Interviewer: The target is a DUF4325 domain-containing protein from unclassified Bdellovibrionales: MIIRLVEIAGEFCTRRNMPALAEIKKILVEKLEKQEPVEISTAGVKILTPSFIDELIPDLINQYGEEKVTSLISFNPPLEGFLKEQISRGVKNRKPR

The starting binder is an antibody Fv: VH: EVQLEQSGAELMKPGASVKISCKATGYSVTEYDTEWIKQRPGHSLEWIGEIDAQFGLIYYNEKVKGKVTFTADASSNTAYMQLSSLTSEDSAVYYCARDSKAFDYWGQGTTLTVSS VL: DIELTQSPATLSVTPGDSVSLSCRASQSVGENLHWYQQKSHESPRLLIKYASTLASGIPSRFSGSGSGTDFTLSINSVETEDFGVYFCQQFWSSPLTFGGGTKLDIK

Folding the sequences together gives this model.
């Protein structure tokens, strides 16, 4: 399955569009539960922010484990730089002290 | 240590403009969005809007359209809110806050008094 | 705009009492609701995020529950440091909005 971010969230993907994030997260949860792969396409997106990624991926990693999430959910093109770092930071920020 | 330090209290006349600063320590203003919140005496908190300083993305509450302008300066690690054409309705305490899924750190507040 | 209605407006209690504060949204916000505490002459402080997740450094006597339109902040065995005003905030839809607040007073 391919999720086209621009069709659901538009050209500017930020934390302020919670309805879009909720729709995407619902699809990802369904696919993770069925152990089915999902590709997230960023084609047509002008800005994809760390805040958008932080609302989407770290919670899934905490719920399903990093290995399951990374084996089933992919981005095209792959996340790089600050977006990839945001996943690690988001997971760390959710752990108890 | 994460900290937000706001500029001091302002006493202004109607029709003037004012610029409130919010200096971040312990993180870069480009890492998290900066939120602005108004609190008038006897009223609840009112969200003014936010700025993503990394991408220059700004969301304003429609109720303040044309009243406020957000900017940020990465070199000084400071966010700014400018209020224009001041009226007595602008008299309030103004807060900046960091958005990390929630408003987890707040500045100390800046009291603005607009007197006729 | 999504309106948040908090009740009661004021709640007077003795330290040691357990209390529940209500927040009701004019339309469903899912779990996209935060709770803040504001003591006199202080900035707001984050207590609960996403309806039920305790923020870092917040005592376990605080808890949150609810989804959709009805939300509750609970304080088990109120301490003297807990007096102040409590606000709920939705972040489902722009503009972000806050409730009118519940003042927790000493009886």
């Amino acid at each position: 399955m391919i999720i086209r971010l621009v069709e659901i969230a538009g050209e500017f993907c930020t934390r302020r569009n919670m309805p879009a994030l909720a729709e995407i997260k619902k699809i990802l949860v369904e696919k993770l539960e069925k152990q089915e792969p999902v590709e997230i396409s960023t084609a047509g997106v002008k800005i994809l922010t760390p805040s958008f990624i932080d609302e989407l991926i770290p919670d899934l990693i905490n719920q399903y484990g990093e290995e399951k999430v990374t084996s089933l959910i992919s981005f095209n093109p792959p996340l790089e730089g600050f977006l990839k770092e945001q996943i690690s930071r988001g997971v760390k920020n959710r752990k108890p002290r | 240590e994460v900290q937000l330090e706001q500029s001091g209290a302002e006493l202004m006349k109607p029709g003037a403009s004012v610029k409130i600063s919010c200096k971040a320590t312990g993180y870069s203003v480009t890492e998290y969005d900066t939120e602005w919140i108004k609190q008038r005496p006897g009223h609840s908190l009112e969200w003014i809007g936010e700025i993503d300083a990394q991408f220059g993305l700004i969301y304003y509450n429609e109720k303040v359209k044309g009243k406020v302008t957000f900017t940020a300066d990465a070199s000084s690690n400071t966010a700014y809110m400018q209020l224009s054409s001041l009226t007595s309705e602008d008299s309030a305490v103004y807060y900046c806050a960091r958005d990390s899924k929630a408003f987890d750190y707040w500045g100390q507040g800046t009291t603005l008094t607009v007197s006729s | 705009d999504i309106e948040l209605t908090q009740s009661p407006a004021t709640l007077s209690v003795t330290p040691g009492d357990s209390v529940s504060l209500s927040c009701r949204a004019s339309q469903s916000v899912g779990e996209n609701l935060h709770w803040y505490q504001q003591k006199s002459h202080e900035s707001p402080r984050l207590l609960i995020k996403y309806a039920s997740t305790l923020a870092s450094g917040i005592p376990s006597r605080f808890s949150g529950s609810g989804s959709g339109t009805d939300f509750t902040l609970s304080i088990n065995s109120v301490e003297t440091e807990d007096f102040g005003v409590y606000f709920c905030q939705q972040f489902w839809s722009s503009p972000l909005t806050f409730g009118g607040g519940t003042k927790l007073d000493i009886k």

Numbering runs sequentially along each chain, with binder residues marked heavy or light. What is the site?

Designer: It spans the target's helices, including Met18, Pro50, Asp54, Glu55 and Phe82, and its loops, including Thr14, Arg15, Arg16 and Ile47. All structures and outcomes here are computed predictions, reasonable guesses rather than measured results.

Interviewer: In CDR-L3, light Phe91 touches target Met18, and light Trp92 covers Met18, Pro19 and Ala22. Suppose we introduce Phe91Leu + Trp92Gln. What happens?

Designer: Binding is predicted to weaken sharply. No reliable pose emerges, perhaps because this nonpolar patch needs broad rings.

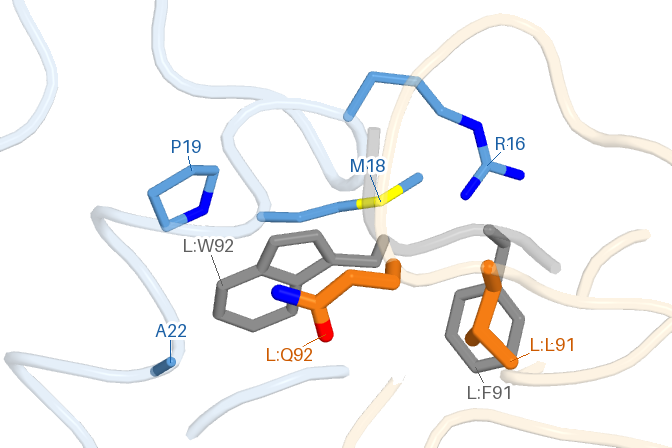
Light Phe91Leu + Trp92Gln near target Met18, Pro19 and Ala22, with old side chains gray, new ones orange and target residues blue. The close-ups each come from a single predicted structure, whose polar contacts are dashed; the text follows the consensus of the predictions, so the two can differ.

Interviewer: Light Leu96 rests against target Arg16. Is predicted binding better or worse with light Trp92Leu + Leu96Ala?

Designer: Much worse, most likely, again without a trustworthy pose. Both edits shrink side chains, so staying hydrophobic may not be enough.

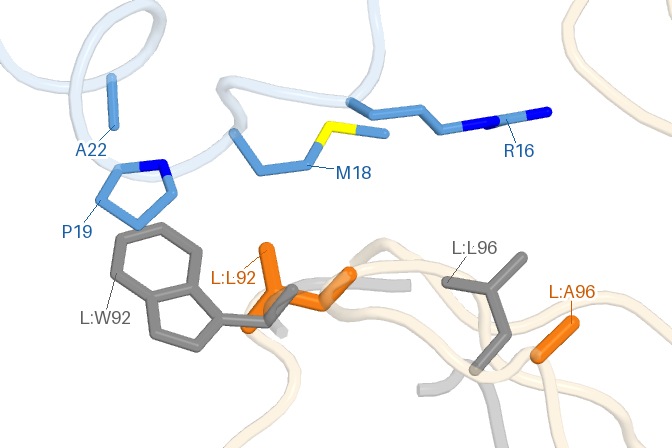
Light Trp92Leu + Leu96Ala near target Arg16, Met18, Pro19 and Ala22.

Interviewer: Would light Phe91Leu + Leu96Gln, at those Met18 and Arg16 contacts, be expected to raise or lower binding?

Designer: Lower it, most likely. Both replacements only graze their partners, and heavy Tyr59 loses its hydrogen bond to target Thr14. A pose survives, hinting that losing light Trp92 is costlier.

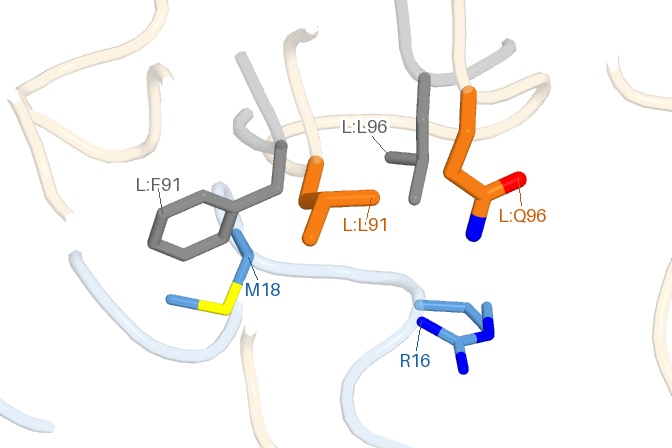
Light Phe91Leu + Leu96Gln near target Arg16 and Met18.

Interviewer: Light Asn32 brushes target Met18, and light Tyr50 hydrogen-bonds to target Glu55. Is Asn32Asp + Tyr50Met a help or a liability?

Designer: A severe predicted liability, leaving no dependable pose. Methionine cannot donate that bond, and aspartate may sit poorly beside nonpolar Met18.

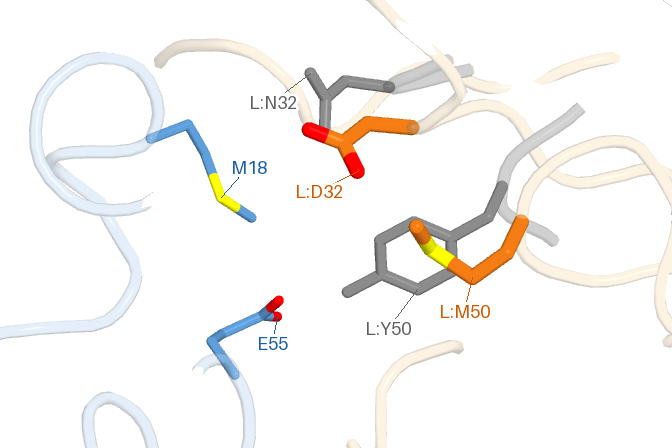
Light Asn32Asp + Tyr50Met near target Met18 and Glu55.

Interviewer: Heavy Glu50 lies against target Arg16 in a salt bridge, and light Ser56 skims target Arg97. Briefly, how does heavy Glu50Asp + light Ser56Arg change predicted binding?

Designer: It erodes predicted binding badly. The shorter aspartate keeps the bridge but loses the packing, and the arginine finds no stable partner. Reach may matter alongside charge.

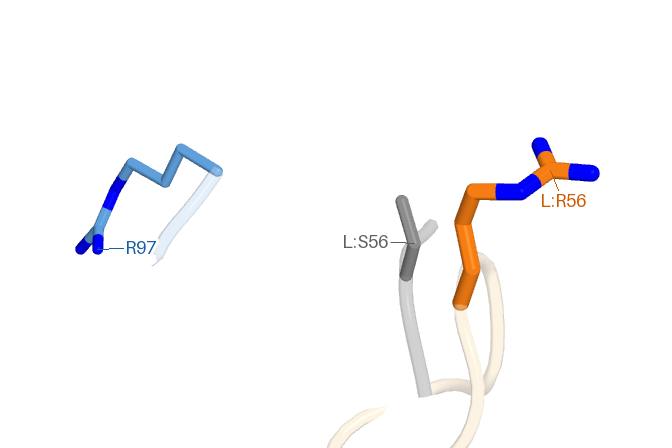
Light Ser56Arg near target Arg97.

Interviewer: Heavy Lys101 bridges to target Asp59 and leans on target Arg94 despite their like charge. Suppose we combine heavy Lys101Tyr + light Trp92Tyr, over the Met18 patch?

Designer: Modelled binding weakens greatly, with no convincing pose. A salt bridge is forfeited and the ring over Met18 shrinks; either could be responsible.

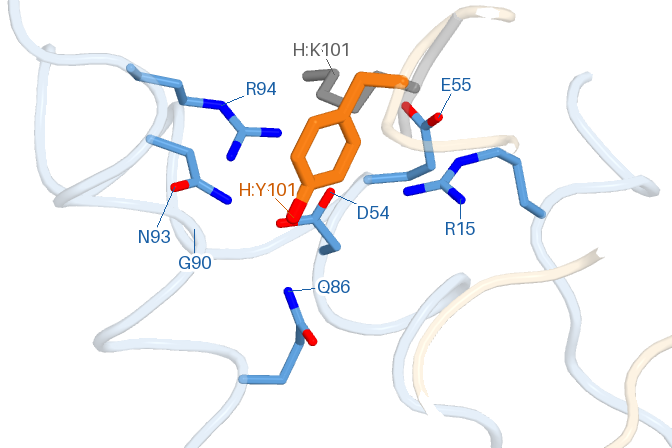
Heavy Lys101Tyr, laid onto the earlier pose, near target Asp54, Glu55 and Arg94.

Interviewer: Heavy Asp33 and Ser100 have no consistent target contact. Better or worse with Asp33Glu + Ser100Asp?

Designer: Better, most likely, and this becomes the current lead. Heavy Glu33 bridges to target Arg15 and hydrogen-bonds to Ser51, while heavy Lys101 gains a bridge to target Glu55. Glutamate's extra reach plausibly outweighs placing heavy Asp100 near the target's acidic Asp54.

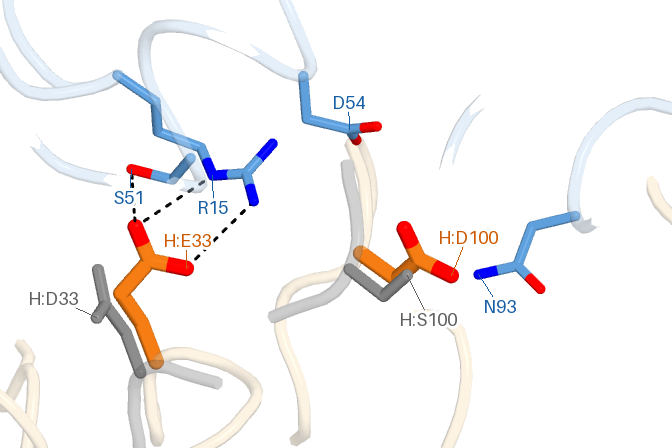
Heavy Asp33Glu + Ser100Asp near target Arg15, Ser51 and Asp54.

Interviewer: In CDR-H2, heavy Phe55 nestles among target Ile47, Thr49, Pro50 and Phe82. Heavy Tyr59 hydrogen-bonds to Thr14 and touches Arg16. Would Phe55Tyr + Tyr59Asn raise or lower predicted binding?

Designer: Lower it greatly, most likely. The pose shifts: heavy Tyr55 hydrogen-bonds to target Gln86, and heavy Asn59 meets Ile47 instead. Losing the original anchors probably outweighs the new bond.

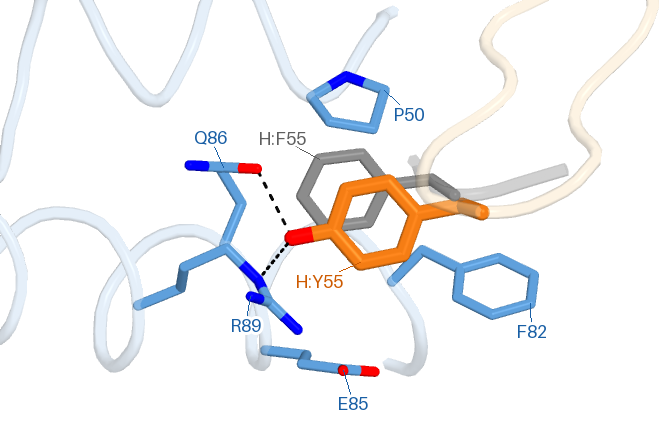
Heavy Phe55Tyr near target Pro50, Phe82 and Gln86, with the earlier binder laid onto this candidate's pose.

Interviewer: Heavy Gln54 grazes target Pro50 and Phe82, while light Phe91 touches Met18. Does heavy Gln54Tyr + light Phe91Tyr help or hurt?

Designer: It's predicted to hurt. The tyrosines contact target Phe82 and Met18 respectively, so the contacts don't explain the decline.

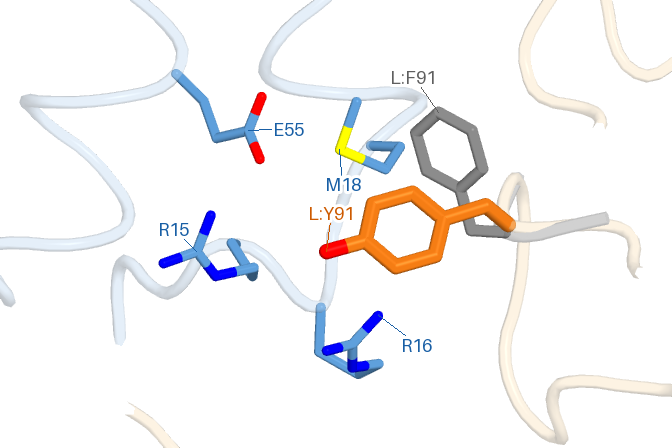
Light Phe91Tyr near target Arg15, Arg16, Met18 and Glu55.

Interviewer: Light Val29 and Gly30, in CDR-L1, make no lasting target contact. What does Val29Ile + Gly30Glu do?

Designer: It boosts predicted binding and becomes the current lead. Light Glu30 merely brushes target Ala22, and heavy Lys101 loses its Asp59 bridge. The contacts offer no explanation; loop shape might contribute.

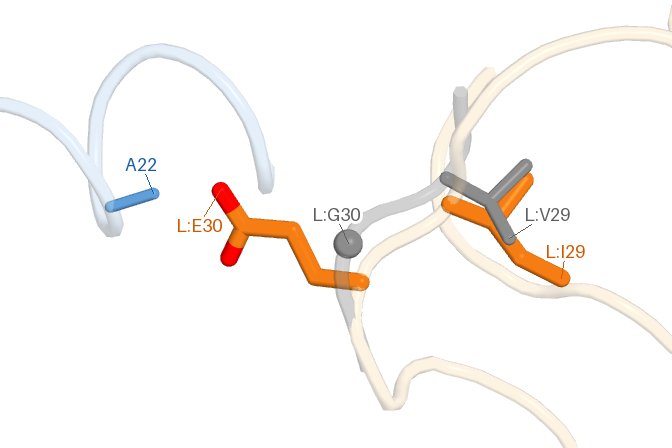
Light Val29Ile + Gly30Glu near target Ala22.

Interviewer: Heavy Glu50 and light Leu96 both hold target Arg16. Suppose they change, as Glu50Ala + Leu96Trp?

Designer: Binding is expected to weaken. The tryptophan touches Arg16, and heavy Glu33 and Glu35 supply replacement salt bridges. That rearrangement seems costly, since heavy Glu33's bonds to target Arg15 and Ser51 disappear, as does heavy Tyr59's to Thr14.

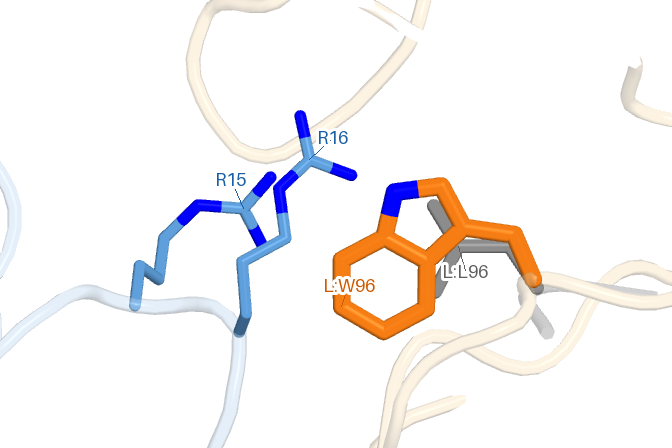
Light Leu96Trp near target Arg15 and Arg16.

Interviewer: Back at heavy Phe55's nonpolar patch and heavy Tyr59's Thr14 bond, is Phe55Tyr + Tyr59Gln better or worse?

Designer: Far worse, most likely. The tyrosine loses target Phe82, while the glutamine keeps Arg16 but misses Thr14. Either loss could matter.

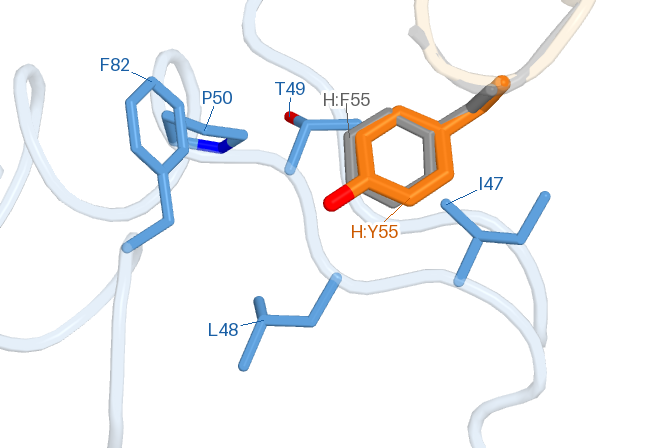
Heavy Phe55Tyr near target Ile47, Thr49, Pro50 and Phe82.

Interviewer: Heavy Leu57 touches target Ile47, and heavy Asp100 sits near Asp54. Would Leu57Phe + Asp100Arg be expected to raise or lower binding?

Designer: Lower it, most likely. The phenylalanine adds target Phe12 and Thr14, and the arginine meets Asn93, but heavy Phe55 slips off Pro50. Added bulk may unseat that neighbor.

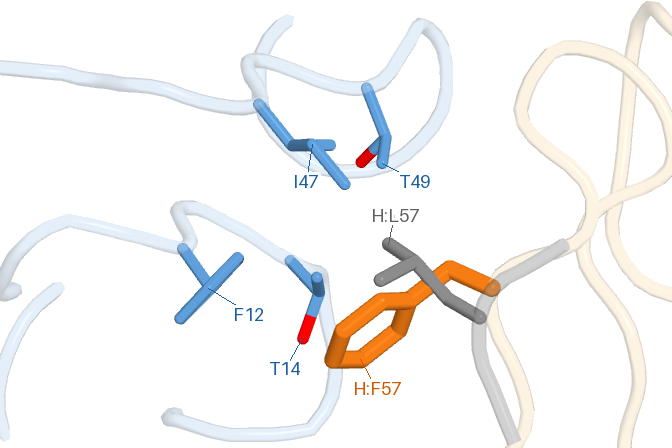
Heavy Leu57Phe near target Phe12, Thr14, Ile47 and Thr49.

Interviewer: Heavy Asp52 skims target Thr49, and light Ser94 has no regular partner. Is Asp52Ile + Ser94Ile an asset or a liability?

Designer: A predicted asset, and now the current lead. Heavy Ile52 fits against target Thr14 and Thr49, and light Ile94 against Arg16. Heavy Tyr59 and light Asn32 gain packing too, though heavy Leu57 leaves Ile47. Threonine's methyl group and arginine's carbon stem plausibly suit nonpolar partners.

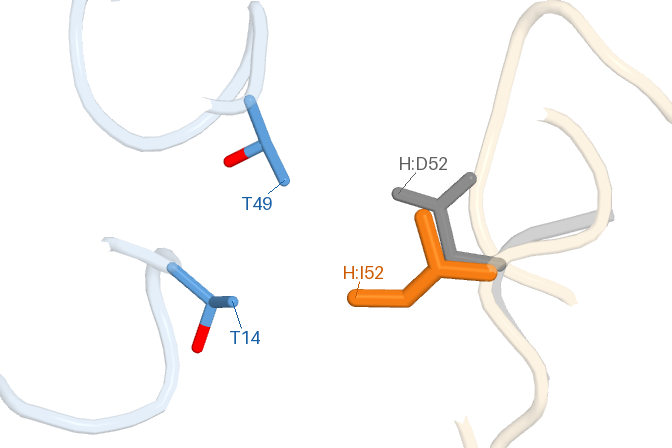
Heavy Asp52Ile near target Thr14 and Thr49.

Interviewer: Heavy Phe55 still spans target Ile47 to Phe82, and heavy Tyr59 still bonds to Thr14. How does Phe55Met + Tyr59Phe change modelled binding?

Designer: It erodes predicted binding steeply. Methionine misses target Pro50, and phenylalanine keeps its packing but lacks the bonding hydroxyl. These positions always change together, so their effects can't be separated.

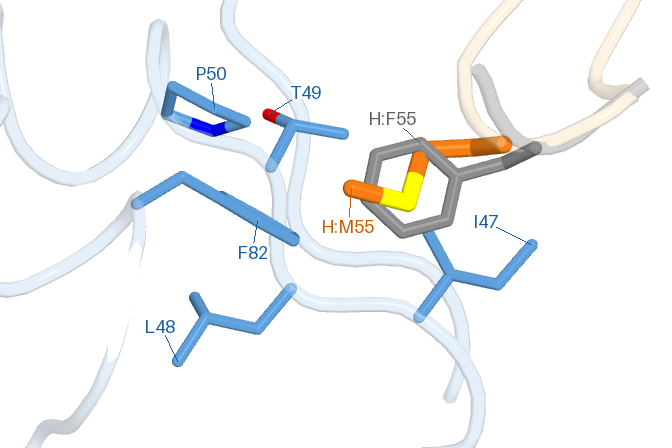
Heavy Phe55Met near target Ile47, Thr49, Pro50 and Phe82.

Interviewer: Heavy Glu50 pairs with target Arg16, and heavy Lys101 sits near Arg94. Suppose we make Glu50Gln + Lys101Glu?

Designer: Predicted binding falls a long way. Heavy Glu101 bridges to Arg94 but approaches the target's acidic Asp54. Heavy Gln50 loses its bridge, although heavy Glu35 forms one. The charge reversal may just exchange one repulsion for another.

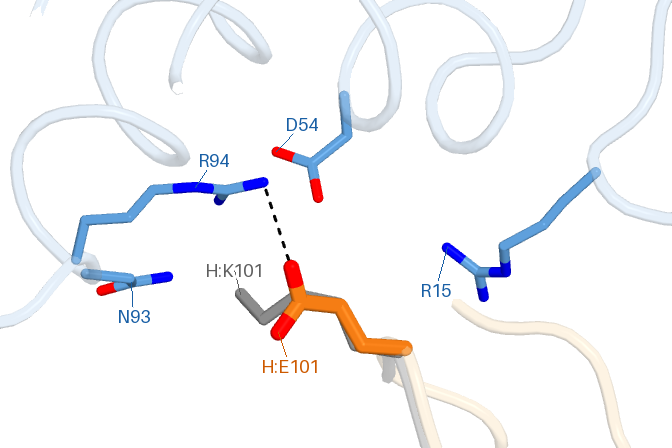
Heavy Lys101Glu near target Arg15, Asp54 and Arg94.

Interviewer: Heavy Glu33 hydrogen-bonds to target Ser51, and light Asn32 touches Met18. Better or worse with Glu33Leu + Asn32Val?

Designer: Much worse, most likely. Valine keeps Met18, but leucine cannot bond to Ser51, and the holds on target Phe82 and Thr14 loosen. That polar link may steady its neighbors.

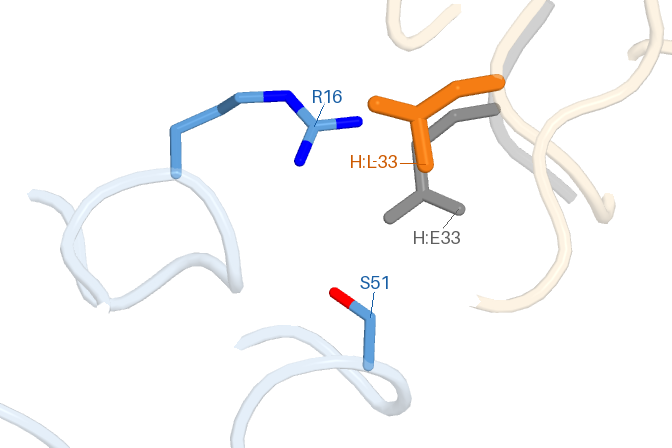
Heavy Glu33Leu near target Arg16 and Ser51.

Interviewer: Heavy Gln54 grazes target Pro50 and Phe82, and light Ile94 lies against Arg16. Would Gln54Met + Ile94Gly raise or lower predicted binding?

Designer: Lower it, most likely. Methionine settles against both its partners, but glycine abandons Arg16, which may cost more.

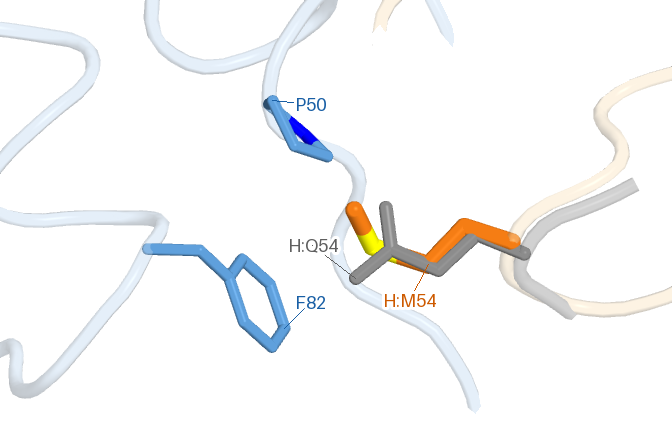
Heavy Gln54Met near target Pro50 and Phe82.

Interviewer: Which candidate is best overall?

Designer: The one carrying heavy Asp33Glu + Asp52Ile + Ser100Asp and light Val29Ile + Gly30Glu + Ser94Ile. It is predicted to bind far better than the start, with a confidently modelled interface.

Its sequence is: VH: EVQLEQSGAELMKPGASVKISCKATGYSVTEYETEWIKQRPGHSLEWIGEIIAQFGLIYYNEKVKGKVTFTADASSNTAYMQLSSLTSEDSAVYYCARDDKAFDYWGQGTTLTVSS VL: DIELTQSPATLSVTPGDSVSLSCRASQSIEENLHWYQQKSHESPRLLIKYASTLASGIPSRFSGSGSGTDFTLSINSVETEDFGVYFCQQFWSIPLTFGGGTKLDIK

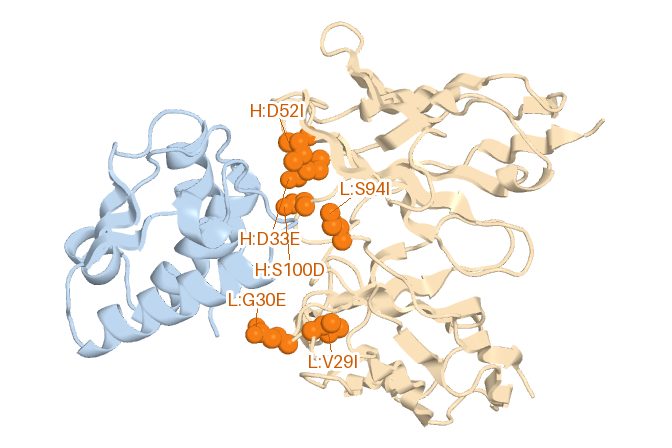
The final complex, with the target pale blue, the binder pale orange and side chains that differ from the start as orange spheres.

Interviewer: What does this target want from a binder?

Designer: The predictions favor surrounding target Arg16 with acids, at heavy Glu50 and Asp99, and packing from heavy Tyr59 and light Ile94 and Leu96. They favor light Phe91 and Trp92 over the Met18 patch, heavy Phe55 against Pro50 and Phe82, and heavy Ile52 between Thr14 and Thr49. Hydrogen bonds run from heavy Glu33 to Ser51, heavy Tyr59 to Thr14, and light Tyr50 to Glu55.

Edits come in pairs, so individual credit is uncertain. Still, the predictions argue against replacing those rings, shortening or neutralizing heavy Glu50, or reversing the charge at heavy Lys101. They favor extending underused positions while leaving established contacts intact.